# A minibinder against a Mesorhizobium SDR family oxidoreductase

The site on this SDR family NAD(P)-dependent oxidoreductase from Mesorhizobium posed two chemical problems at once. It presented a β-strand whose backbone needed hydrogen-bonding partners, and beside it a largely nonpolar surface of helices and loops, edged with polar groups. Structures and binding effects alike were evaluated in silico, not measured.

Target sequence: MPYRDGTSSLSKFDLTGKTALVTGGARGIGLQIALTLQEAGAEIILTDADGVGLADVADRFPVKPQVYQLDVTASQSIRDLAGKIGSCPDILVNNAGVSRA

Starting binder, 71 residues: PPRLRMTVYDVDGREVEAELDDGRVTVPDDYEAGPIPFTDEDGDESVLVLIRRKDAPNPRWQVNYVPLRRR

Co-folded model of the target and the binder:
């Protein structure tokens, strides 16, 4: 059910047909967010700098997510991911934000 | 549940003032938003606030994690 402006909410939490890109998704809050978004119907693209950790947690999802290793602090890693996913995610979770000076 | 005023962020990093009240999220009129409540690992209630600009050329939902504290 769609929601309306100003006071609108996703009251039924129906993200069916939406794709969510989660950074920092191999553990902690990022993983919990990804699981919650899938519960609401989203297709999950799970990313983390820790590729082994991603593989370990992928089986915890009721529907296996797409997984990609991503280092958000490396421009080449970000560009490589953009080339691989082929579609524009509808939902972004910037959980892995790390500033590099 | 108490009213919670917060600063959340859109996908471009712009600060957006939001209010969560009784499961409803209120944002400025040029944004749309929706909550997804969940309980974190510590058993504390939290909410994900999904927000995007209505008129952005490539609109995407930015997820903001907002812990809800009893105190």
């Amino acid at each position: 059910m769609p929601y309306r402006d100003g006071t609108s909410s996703l009251s039924k939490f129906d993200l069916t047909g939406k794709t969510a890109l989660v950074t920092g998704g191999a553990r902690g809050i990022g993983l919990q967010i990804a699981l919650t978004l899938q519960e609401a119907g989203a297709e999950i693209i799970l990313t983390d700098a820790d590729g082994v950790g991603l593989a370990d947690v992928a089986d915890r999802f009721p529907v296996k997510p797409q997984v990609y290793q991503l280092d958000v602090t490396a421009s080449q890693s970000i560009r490589d991911l953009a080339g691989k996913i082929g579609s524009c995610p509808d939902i972004l979770v910037n959980n892995a934000g790390v500033s590099r000076a | 549940p108490p009213r919670l005023r917060m600063t959340v962020y859109d996908v471009d990093g712009r600060e957006v003032e939001a209010e969560l009240d009784d499961g409803r999220v209120t944002v400025p009129d040029d944004y749309e938003a929706g909550p997804i409540p969940f309980t974190d690992e510590d058993g504390d209630e939290s909410v994900l606030v999904l927000i995007r600009r209505k008129d952005a050329p490539n609109p995407r939902w930015q997820v903001n994690y907002v812990p809800l504290r009893r105190r």

In the starting model, W61 and V63 of the binder's sixth strand paired with the target's backbone at D90 and L92. Binder residues F38, L48 and Y65 lay against the target helix carrying I29, Q32, I33 and T36, while I36 met the target's loop residue F13. Each variant was compared with its parent sequence, the best design up to that point. All replacements were in the binder.

## E32R, F38D and D40E

These three replacements in strand 4 were predicted to be severely damaging. The variant could not be placed reliably, so its contacts were unknown. F38 had rested on the target's Q32 and T36, whereas E32 and D40 had made little or no contact. Trading an interface ring for a carboxylate was the likeliest cost, though it was not tested alone.

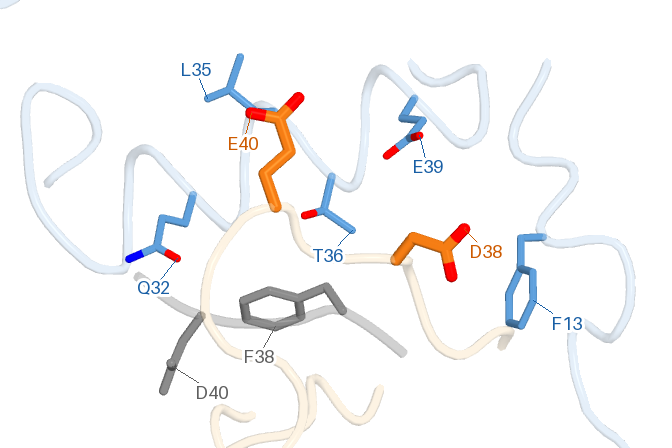
F38D and D40E overlaid on the parent's pose near target F13, Q32 and T36, with old side chains gray, new ones orange and target residues blue. Each close-up shows one of several predicted models, with close polar atoms joined by dashes; a bond that most other predictions lack is treated as absent in the text.

## A33H, I36D and E41Q

Predicted affinity was far lower with this set, and no dependable complex emerged. A33 had lacked a stable contact, but I36 had leaned on target F13, and E41 had made a backbone hydrogen bond to target Q32. Aspartate is a poor partner for a phenyl ring, which may explain part of the loss.

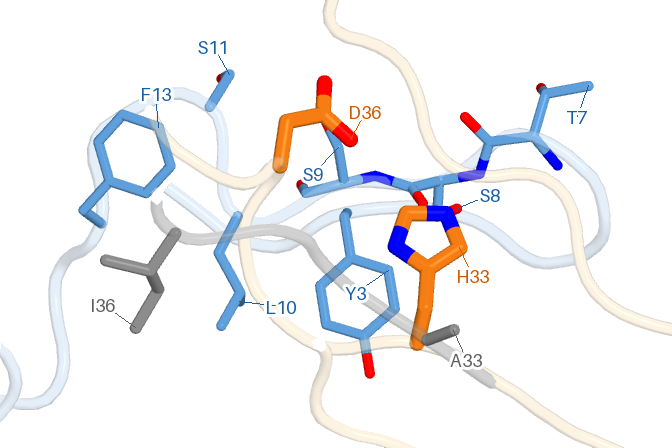
I36D and A33H superposed on the parent's pose near target S9, L10 and F13.

## L48M

On its own, L48M was expected to hurt. The methionine in strand 5 touched the same target residues as the leucine, I33 and T36, but the binder shifted. The contacts did not explain the loss; perhaps the branched, less flexible leucine fitted the helix better.

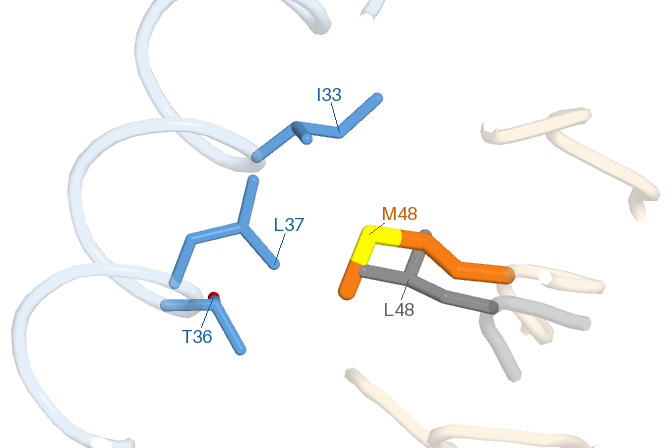
L48M beside target I33, T36 and L37.

## M6F, L50F and W61Y

This variant underperformed in silico, and its placement was uncertain. M6 had had no lasting target contact, and L50 had only grazed target L15. W61 had both paired with the target strand and covered I91, so its smaller replacement was a suspect, but the three effects could not be separated.

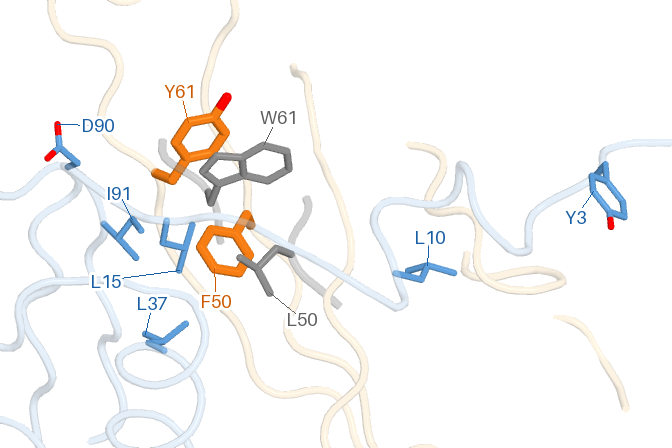
W61Y and L50F near target L15, L37, D90 and I91.

## R24S, I36N and N58E

Together these were predicted to be very harmful, and the model settled on no clear binding mode. Of the three original residues, only I36 had consistently touched the target. A polar group there, facing target F13, had now accompanied two large losses, suggesting a preference for a nonpolar side chain.

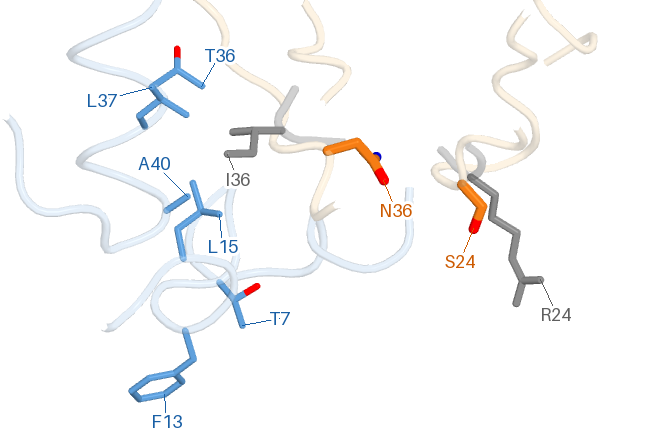
I36N and R24S, with target F13, L15, T36 and L37.

## G34R, S46W and R60I

The combination was predicted to be advantageous and became the parent sequence. Two positions without stable contacts gained them: R34 lay against target F13, and W46 against target I29. The binder's loop residue 60 kept its contact with C88 but exchanged L92 for I91. The binder also shifted, and its Y65 gained a hydrogen bond to target N95. Wider nonpolar coverage plausibly helped, although no single replacement could be credited.

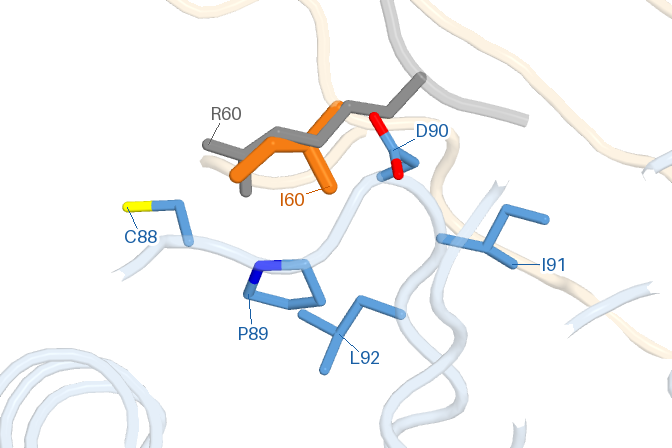
R60I beside the target segment from C88 to L92.

## V47A, L50F and P67R

This trio was predicted to be tolerated, with no clear gain, and was not kept. Unlike the leucine, F50 reached target F13, L37 and I91, while positions 47 and 67 stayed out of steady contact. Binder E41 lost its hydrogen bond to target Q32, which may have offset the new packing.

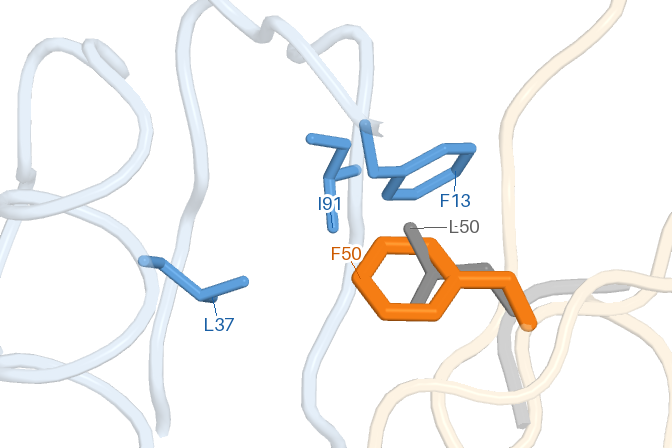
L50F among target F13, L37 and I91.

## L48W, W61M and Y65R

These replacements were expected to hurt badly, and no trustworthy complex was obtained. All three altered interface residues. L48 had contacted target I33 and L37, W61 had covered I91, and Y65 had lain on I29 and I33 while bonding to N95. Crowding, lost aromatic surface and a charge beside nonpolar residues could each have contributed.

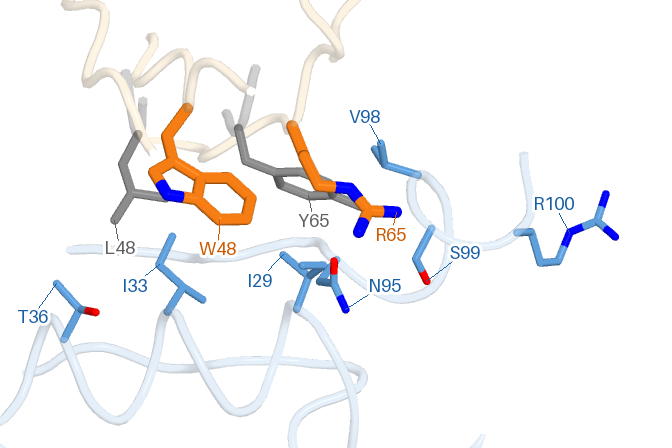
Y65R and L48W near target I29, I33, T36 and N95.

## D12E, W61N and Q62F

Predicted affinity was lower for this variant. N61 preserved the strand pairing and the contact with target I91, and added a hydrogen bond to the D90 backbone. F62 lay on target L92 and N94, which glutamine had only brushed, and position 12 remained uninvolved. The binder shifted, and the added contacts perhaps could not compensate for losing the large indole ring.

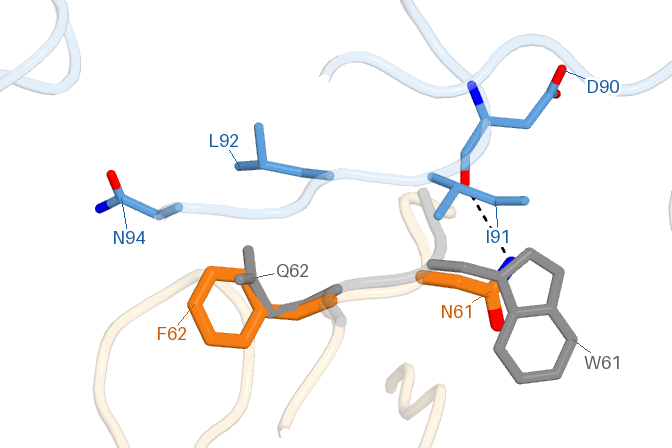
W61N and Q62F along target D90, I91, L92 and N94.

## R24E, P35L and L50F

This variant outperformed the parent sequence in silico and took its place. F50 nestled among target F13, L15, L37 and I91, where leucine had made no persistent contact, and binder W61 now reached F13 too. Position 35 still only skimmed F13, and position 24 stayed off the interface. Filling this hydrophobic hollow was an attractive explanation, but L50F had appeared twice before without a gain, so its companions may have mattered.

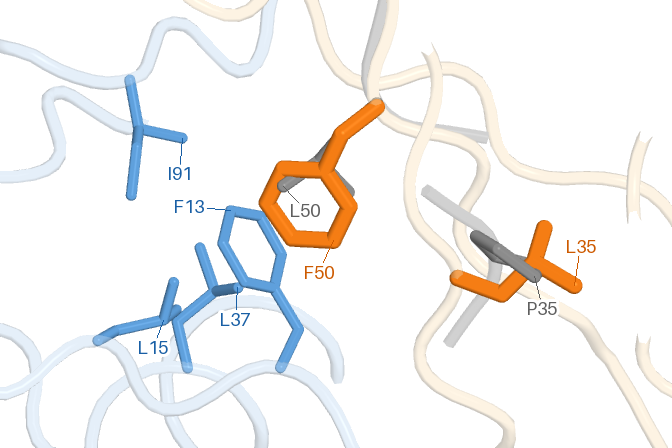
L50F and P35L with target F13, L15, L37 and I91.

## V47A

Tested alone, V47A was predicted to be harmless but no better, and was left behind. Neither side chain at this strand 5 position engaged the target, consistent with the unchanged result.

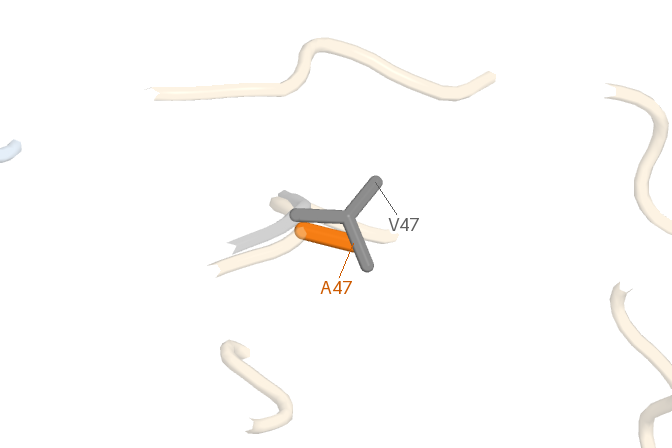
V47A, with no target residue near enough to be shown.

## E41K

The charge reversal E41K was predicted to be tolerated, without an advantage, so glutamate stayed. In the parent sequence, E41 touched target Q32 and formed a salt bridge with target R60. Lysine gave up the bridge but kept the Q32 contact and made a backbone hydrogen bond to it. The ion pair therefore seemed dispensable.

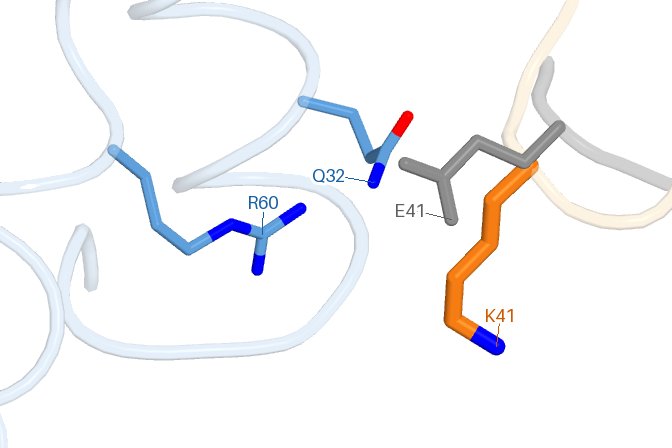
E41K near target Q32 and R60.

## I60R, W61Y and Y65V

This set was predicted to be damaging. Restoring arginine at binder position 60 exchanged contact with target I91 for D90. V65 kept target I33 but lost I29 and the hydrogen bond to N95. Y61 retained the tryptophan's partners, so the visible losses lay at 60 and 65, though the smaller ring may also have counted.

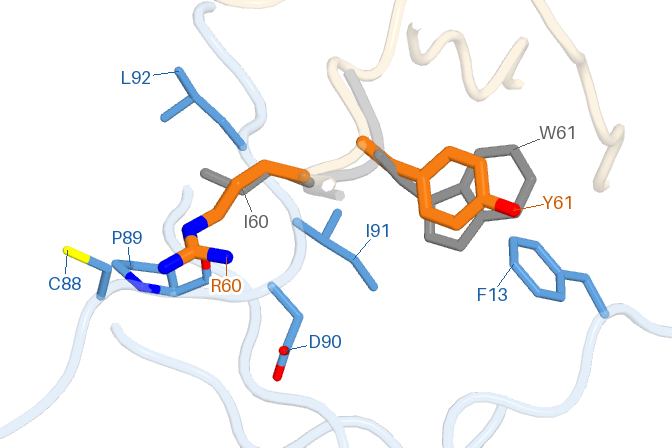
W61Y and I60R near target F13, C88, D90 and I91.

## W61M

By itself, W61M was predicted to be highly damaging. The backbone hydrogen bonds to target D90 and L92 survived, but methionine no longer packed against F13 or I91. Its neighbours suffered too, as binder F50 lost target L15 and binder I60 lost I91. The indole apparently organized a hydrophobic cluster that strand pairing alone could not replace.

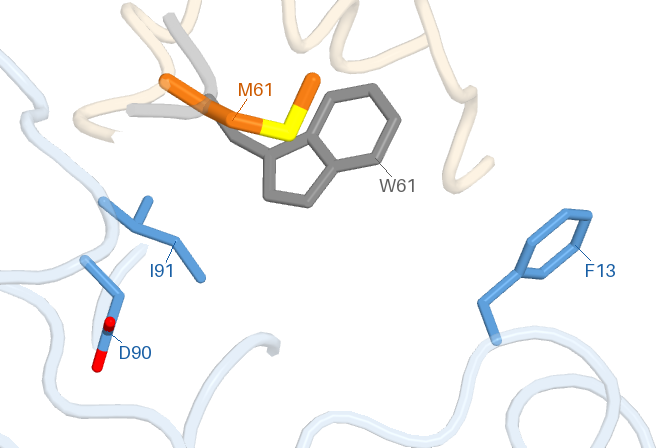
W61M beside target F13, D90 and I91.

## F50Y, W61F and Q62E

Predicted affinity fell sharply with these replacements. The binder shifted, and Y50 kept only target F13, losing L15, L37 and I91. F61 maintained the backbone pairing but lost F13 and I91, while position 62 remained marginal. A hydroxyl in a nonpolar hollow and a smaller ring next to it were both plausible causes.

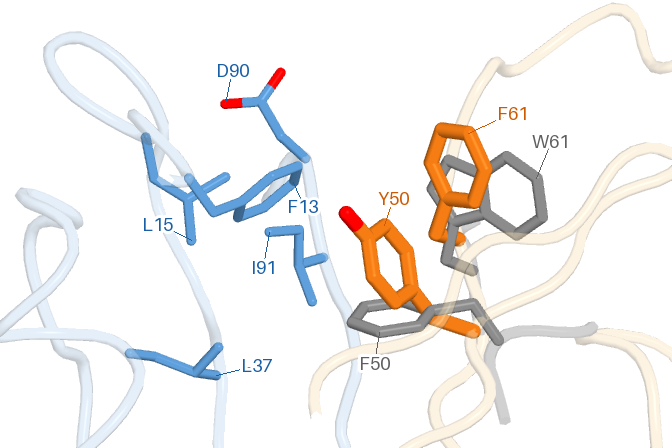
W61F and F50Y near target F13, L15, L37 and I91.

## L35M, E41D and W61G

This variant underperformed severely in silico and had no well-defined position on the target. L35 had scarcely met target F13, and E41's salt bridge had already looked optional. Glycine removed the whole W61 side chain and favors strands poorly, making it the probable, though not isolated, cause.

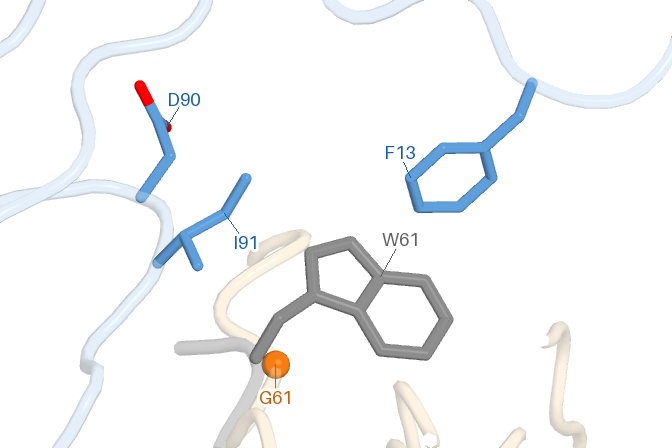
W61G near target F13, D90 and I91.

## P67R

Alone, P67R was predicted to be helpful, and it was retained. Neither proline nor arginine at this strand 6 position made a stable target contact, so direct interactions did not explain the gain. Removing proline may have eased the strand's geometry, although the same replacement had brought no net gain alongside V47A and L50F.

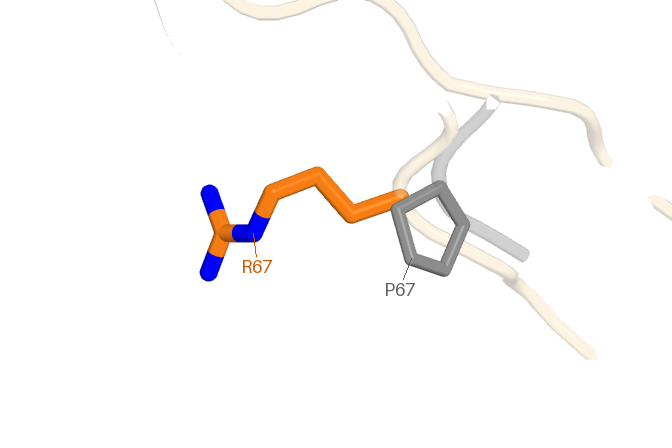
P67R, with no target residue within drawing range.

## The final design

The P67R variant was the best overall, with a confidently modelled interface and a predicted affinity far higher than at the start. It carried R24E, G34R, P35L, S46W, L50F, R60I and P67R.

Final sequence: PPRLRMTVYDVDGREVEAELDDGEVTVPDDYEARLIPFTDEDGDEWVLVFIRRKDAPNPIWQVNYVRLRRR

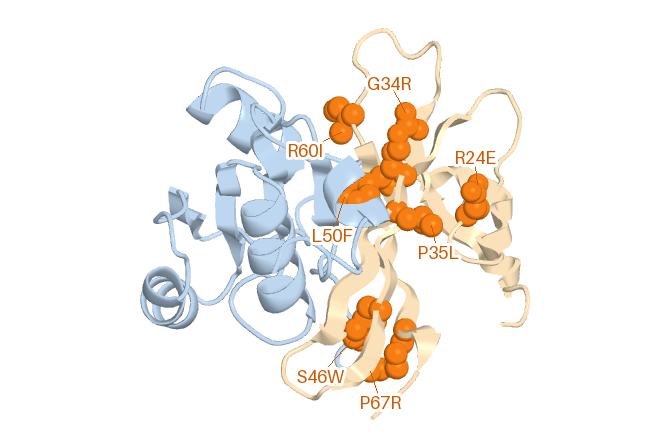
The final complex, with the target pale blue, the binder pale orange and side chains that differ from the start as orange spheres.

## What this target wants from a binder

The predictions favored a binder strand paired with target D90 and L92 through W61 and V63, backed by large hydrophobic side chains. Tryptophan at 61, covering target F13 and I91, had the clearest support: every variant that replaced it fared worse, even when the backbone bonds persisted. Beside it, the best models placed phenylalanine at 50 among target F13, L15, L37 and I91, with I36 and R34 also against F13.

Along the target helix, the predictions favored leucine over methionine at 48. With less direct evidence, they favored aromatics at 38, 46 and 65 over target I29, I33 and T36, with Y65 also bonding to N95. Position 41, next to target Q32, accepted either charge.

The changes to avoid, on these predictions, were shrinking W61 and, more tentatively, putting polar or charged groups at 36, 38 or 50, or giving up the tyrosine at 65.